Designing a nanobody against a DUF6924 domain-containing protein

The target is a DUF6924 domain-containing protein from unclassified Chloroflexota.

Target sequence: MDDINSNDATPVIRTDFTDEVTWKKIQRDVAAINIMGFSANVRFIDERQYSGLTGQELLQRIPGLNEYGCVFVADATAMSTVEHHLLVLDPYDPKGKTFRVIPSEAWGVENNLSLANMDYYEFADSADPDGVFRGFK

Starting nanobody, numbered sequentially along its chain: QVQLVESGGGLVQAGGSLRLSCAASGITDAIKRNGWYRQAPGKERELVAGIGVGDGRTYYADSVKGRFTISRDNAKNTVYLQMNSLKPEDTAVYYCAAKVVIRKLKEYWGQGTQVTVSS

In silico complex, binder last:
């Protein structure tokens, strides 16, 4: 049994397995401590059974994700784009609007949603017109 | 553990008002944010309004902006949803929710209260 919910760290779930080098770069960039001393408290899930799944499929298939403030997905878009932006899921409104985040800003999304200091929609509404959150303006 | 009990639902004519209440009991000091959701028959549950316990910041879905007001009485651990200018499309079961953080975030839900708006 894969008990993702047994860990307090926010999941980053890999769904694209075609580029191991990029995956390792994403892991470093998401977990990096920024200049202000903050970092995302995350756990990387590298299991081929999740290959190609959408965010909604992940929320349906993996029990216990609804116990996190958000979930990150390193999907094909994260692997293939220059900025490697990750999909951000709201487990409390799983069919609602989603947004993406660049790895260097994942700390703010993760910290604030995990502590319920902010809600998902505050970040979603602050994403750039392309749906990518690159920090508050 | 947190328990949430909604009240105040009922039948009202279009244009009317209702005030929903959600009383929290249990480990209420750990509640960080409250929300009201609704689910109409055959539709997905949607977030209607939210409020932060500490900062008092509010959120409203576009469909209810200007008509609904969320508020919280911290001393009573009670969250309210004042619903004015009600429309038939507001008919739904309304659920109170609380996001609680002790070691990890958990969300608690009430049983729901029916709001029916007749034309």

All structures and effects on binding described here are computed predictions, not measurements.

What does R33Y do in the nanobody's CDR1? The mutation is predicted to be helpful, and this candidate becomes the parent sequence. R33 lay against the target's A116, M118 and D119, forming a salt bridge with D119. Tyrosine gives up that charge pair but covers the same loop, adds contact with N117 and hydrogen-bonds to the target's E122. The binder's Y37 also picks up a hydrogen bond to D119, which may offset the lost bridge.

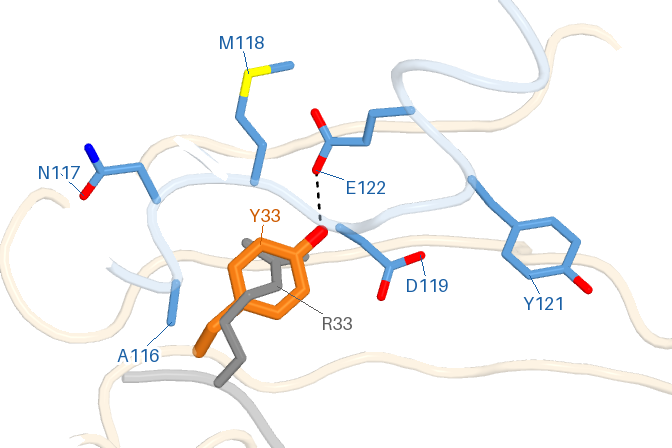
R33Y beside target residues A116 to D119 and E122, with the old side chain gray, the new one orange and the target's residues blue. Dashes in these pictures mark polar contacts in a single prediction; the discussion ignores those that don't recur across predictions.

How does L105W fare in CDR3? Predicted binding is reduced, so leucine stays. L105 touched the target's Y92 and A116 and made a backbone hydrogen bond with E67. Tryptophan keeps Y92 and reaches Y68, G69, L113 and S114, but loses A116 and the E67 bond. The neighboring binder residue K104 also loses its contacts with the target's N5 and Y68, suggesting that the bulky ring disturbs the loop.

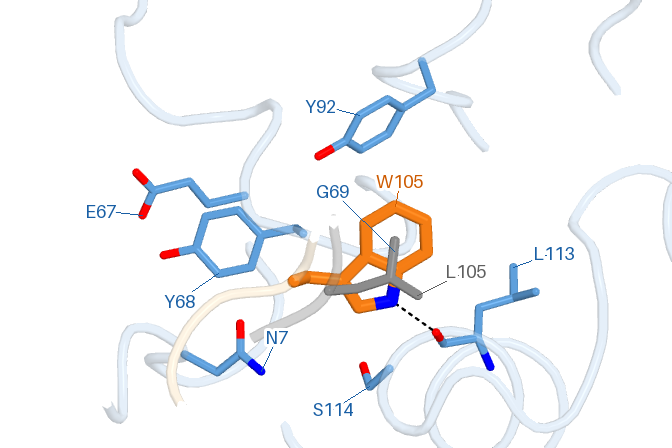
L105W with target residues E67, Y68, G69, Y92, L113 and S114.

What happens when R57Y in CDR2 is paired with E107M in CDR3? This candidate is expected to be a stronger binder and becomes the parent sequence. As the pose shifts, position 57 trades a salt bridge with the target's E122 for ring contacts with Y121 and E122, plus hydrogen bonds to D125 and the Y121 backbone. M107 rests on the target's Y92, as glutamate did, without placing a negative charge near the target's D90 and D119. Either mutation could account for the gain.

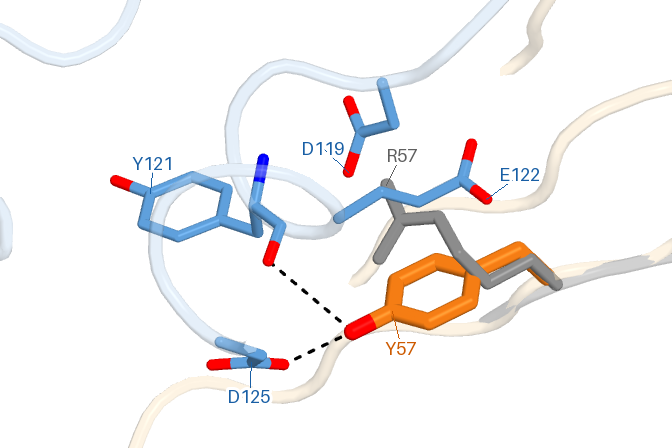
R57Y near target residues Y121, E122 and D125, with the old binder laid onto the new pose.

What about Y57F together with L105P? The pair is expected to hurt badly and is discarded. No reliable pose emerges, so there are no new contacts to inspect. Phenylalanine lacks the hydroxyl with which Y57 bonded to the target, while proline restricts the CDR3 backbone where leucine met the target's Y92. The damage cannot be assigned to either one.

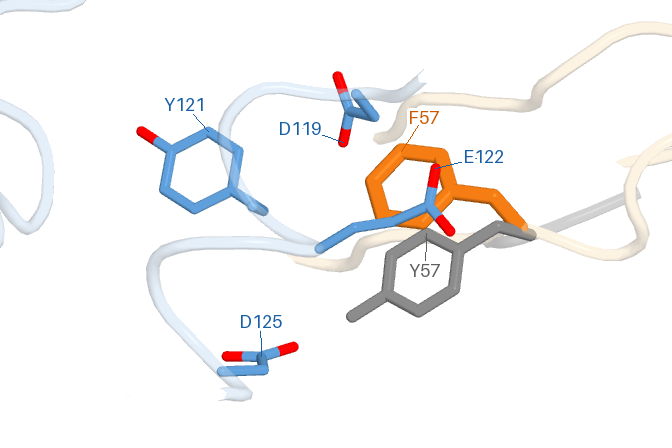
Y57F near target residues Y121, E122 and D125, with the variant laid onto the earlier design's pose.

How do Y33R and Y57R perform together? They are predicted to be harmful, and the parent sequence stands. Y33, which in this pose touched only the target's D119, gives way to an arginine that forms a salt bridge with it and reaches A116 and M118. R57 regains its salt bridge with the target's E122 but loses tyrosine's contacts with Y121 and D125. Two added salt bridges do not guarantee a better design.

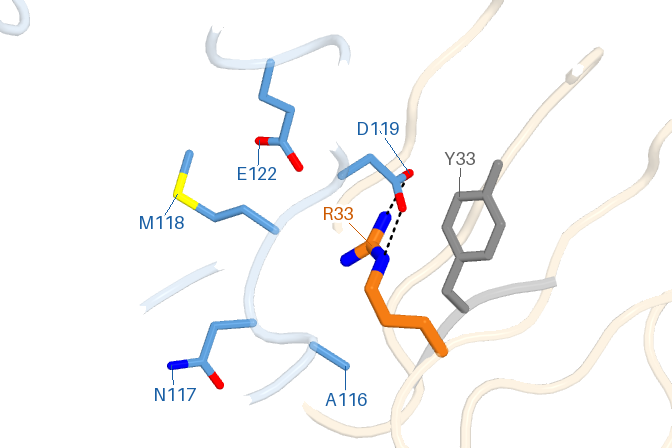
Y33R, from the paired mutation, with target residues A116 to D119 and E122.

And Y33R by itself? Predicted binding is improved, making this the new parent sequence. Arginine extends beyond tyrosine's lone contact with D119 to lie along the target's A116, M118 and D119, hydrogen-bond to the backbone of A116, N117 and M118, and form a salt bridge with E122.

This candidate differs from the previous one only at position 57, so tyrosine is favored there in this setting. The preference at position 33 has reversed since the first candidate, perhaps because replacing the binder's R57 frees E122 to pair with R33.

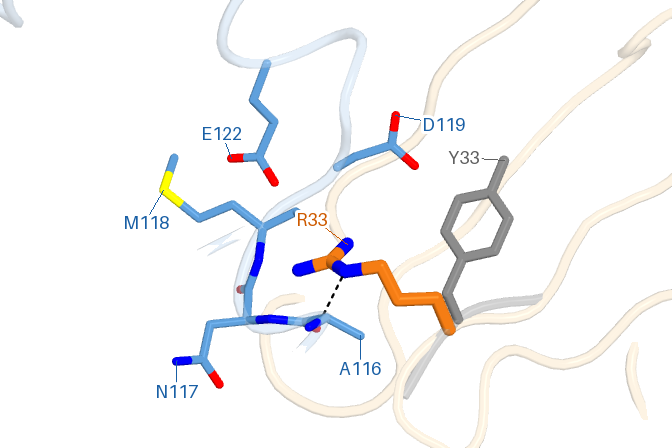
Y33R alone, with target residues A116 to D119 and E122.

What is the effect of M107L? Leucine is expected to hurt, so methionine is retained. Both side chains sit against the target's Y92, and the contacts do not explain the difference. Unbranched methionine may simply adapt better to the ring.

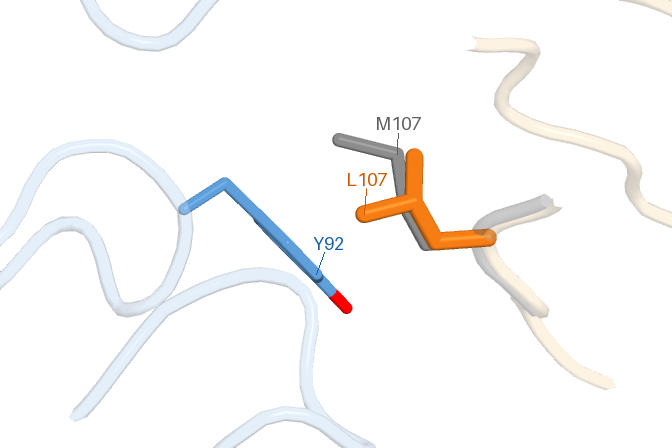
M107L beside the target's Y92.

What follows from R33G? This candidate is expected to be a much weaker binder and is dropped. Glycine makes no lasting contact with the target, giving up arginine's backbone hydrogen bonds and its salt bridge with E122. The binder's K32 also loses its bonds to the target's L115 and N117, which suggests that R33 helps hold this part of CDR1 in place.

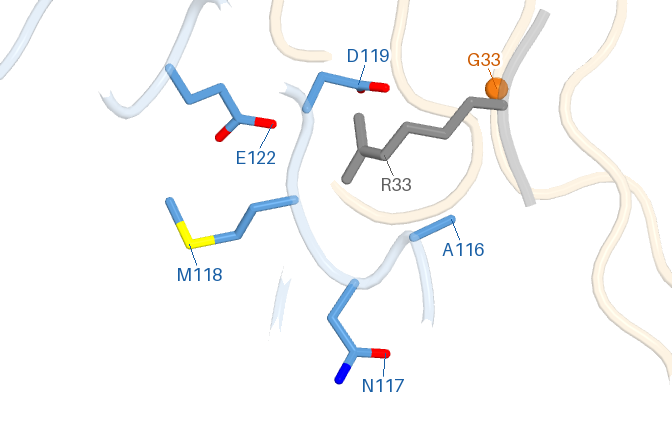
R33G with target residues A116 to D119 and E122.

How does L105N compare with the parent sequence? Predicted binding is sharply reduced, and leucine remains. L105 nestled against the target's Y92 and S114. Asparagine leaves Y92, touches Y68 and hydrogen-bonds to the backbone of E67 and S114, while the binder's K32 again loses its two hydrogen bonds. The new polar contacts apparently cannot replace a nonpolar side chain on Y92.

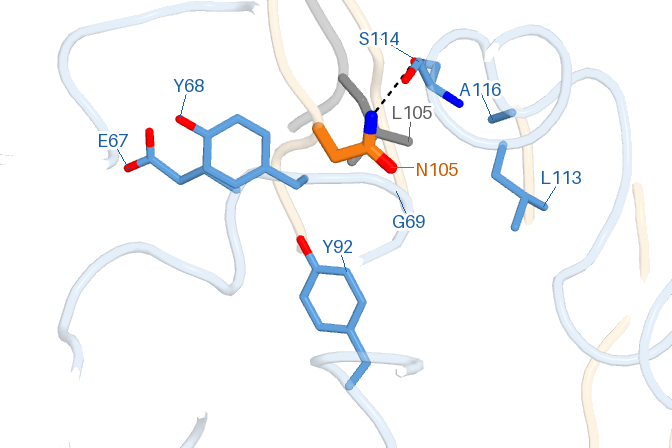
L105N with target residues E67, Y68, Y92 and S114.

What does Y57D do? It is predicted to be very harmful and is not kept. In the parent sequence, Y57 lies against the target's D119 and E122. Aspartate removes the ring and puts a negative charge close to E122, a likely source of repulsion. The binder's K32 also loses its hold on the target's L115 to N117.

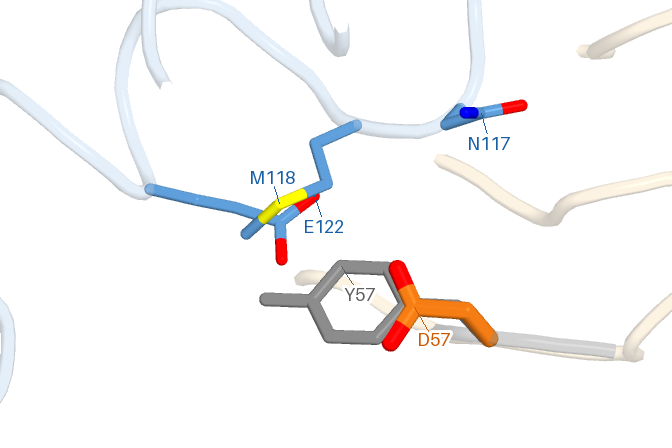
Y57D near target residues N117, M118 and E122, with the old binder laid onto the new pose.

How does K32Y in CDR1 turn out? The mutation is expected to hurt considerably, so lysine stays. K32 touched the target's A116 and hydrogen-bonded to N117 and the L115 backbone. Tyrosine keeps only the A116 contact, and the adjacent R33 loses its bonds to the target backbone at A116 and N117. A rigid ring seems a poor substitute for lysine's flexible, amine-tipped chain here.

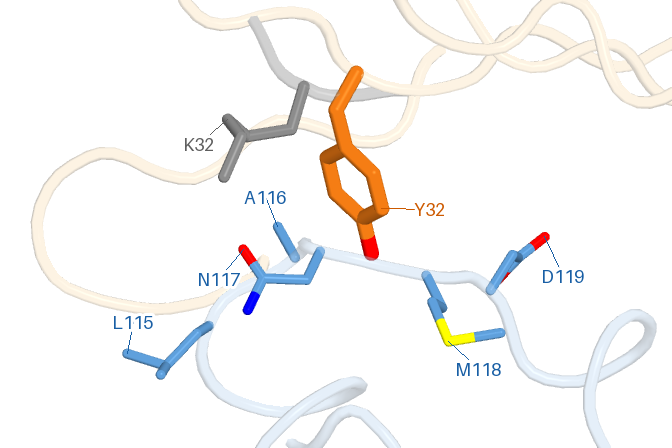
K32Y with target residues L115 to D119.

What if CDR3 takes both K99M and K104N? The candidate is expected to be a weaker binder and is set aside. M99 keeps lysine's contact with the target's Y92 and adds A116, whereas N104 only grazes the target's D8, with which K104 formed a salt bridge. Losing that bridge is a plausible cause, but both mutations remove a positive charge near acidic target residues, and neither is tested alone.

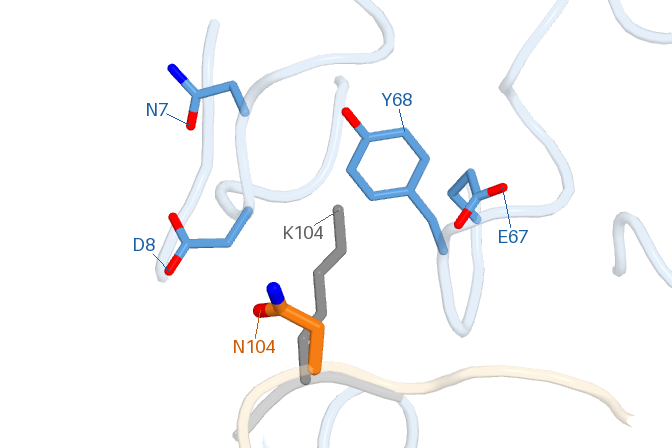
K104N with target residues N7, D8, E67 and Y68.

Does L105M make a difference? Predicted binding is essentially unchanged, and the parent sequence keeps leucine. Methionine preserves the contact with the target's Y92, touches A116 and replaces side-chain contact with S114 by a backbone hydrogen bond. Set beside tryptophan and asparagine, it suggests that this site suits a medium-sized nonpolar residue.

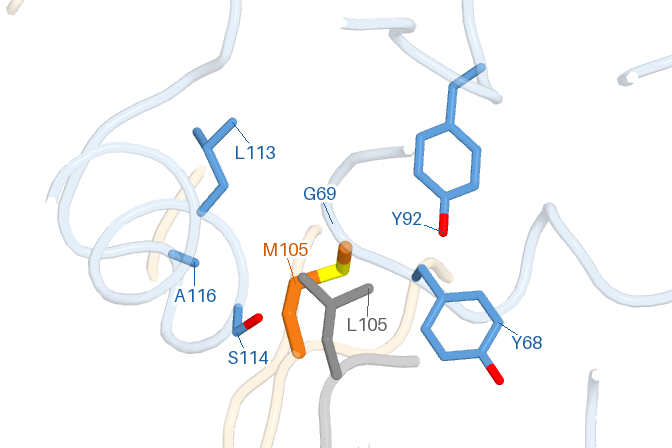
L105M with target residues Y92, S114 and A116.

What comes of V101L in CDR3? It is predicted to be harmful, so valine is kept. Both residues touch the target's L115, and the contacts offer no clear reason for the decline. The longer side chain may fit less comfortably in the available space.

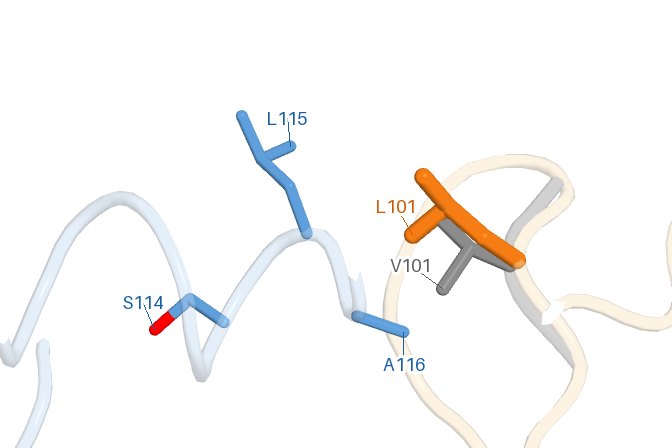
V101L with target residues S114, L115 and A116.

How does R33K fare? Predicted binding is reduced, and arginine stays. Lysine retains the salt bridge with the target's E122 and the contacts with A116, M118 and D119. However, the hydrogen bonds to the backbone of A116, N117 and M118 disappear, as does the bond from the binder's K32 to the target's L115. Charge alone seems insufficient, since arginine's guanidinium group can donate hydrogen bonds over a wider span than lysine's amine.

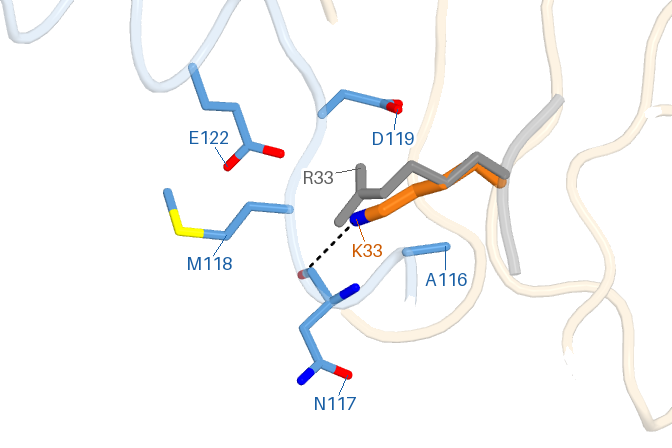
R33K with target residues A116 to D119 and E122.

The best design overall carries R57Y and E107M, with position 33 back at its original arginine. It has a confidently modelled interface and is expected to be a much stronger binder than the starting nanobody.

Final sequence: QVQLVESGGGLVQAGGSLRLSCAASGITDAIKRNGWYRQAPGKERELVAGIGVGDGYTYYADSVKGRFTISRDNAKNTVYLQMNSLKPEDTAVYYCAAKVVIRKLKMYWGQGTQVTVSS

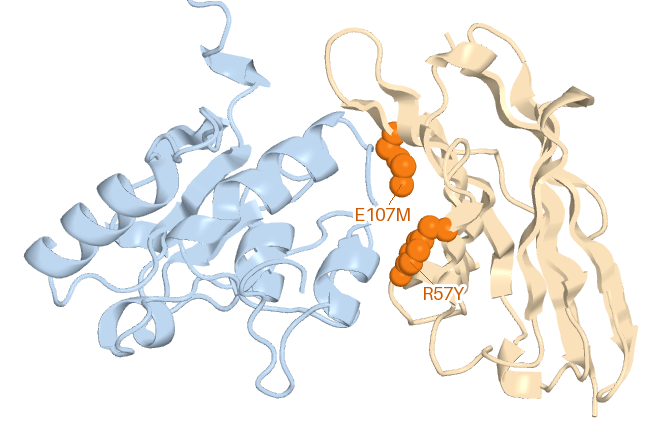
The final complex, with the target pale blue, the binder pale orange and the side chains that differ from the start as orange spheres.

The predictions favor a binder that grips the target's L115 to D119 stretch through CDR1, with lysine at position 32 and arginine at 33 donating hydrogen bonds, and R33 also pairing with the target's E122. Alongside R33, they favor tyrosine at position 57 over arginine or aspartate. In CDR3, they favor leucine or methionine at 105 and methionine over leucine at 107, both against the target's Y92, and compact valine at 101 against the target's L115. The binder's K99 and K104 appear worth keeping, although that evidence comes from a paired mutation.

The predictions argue against an acidic residue at binder position 57, tyrosine at 32, a bulky or polar residue at 105, and glycine or lysine at 33. They also suggest rechecking position 33 whenever nearby residues change, because its preferred side chain depends on the rest of the design.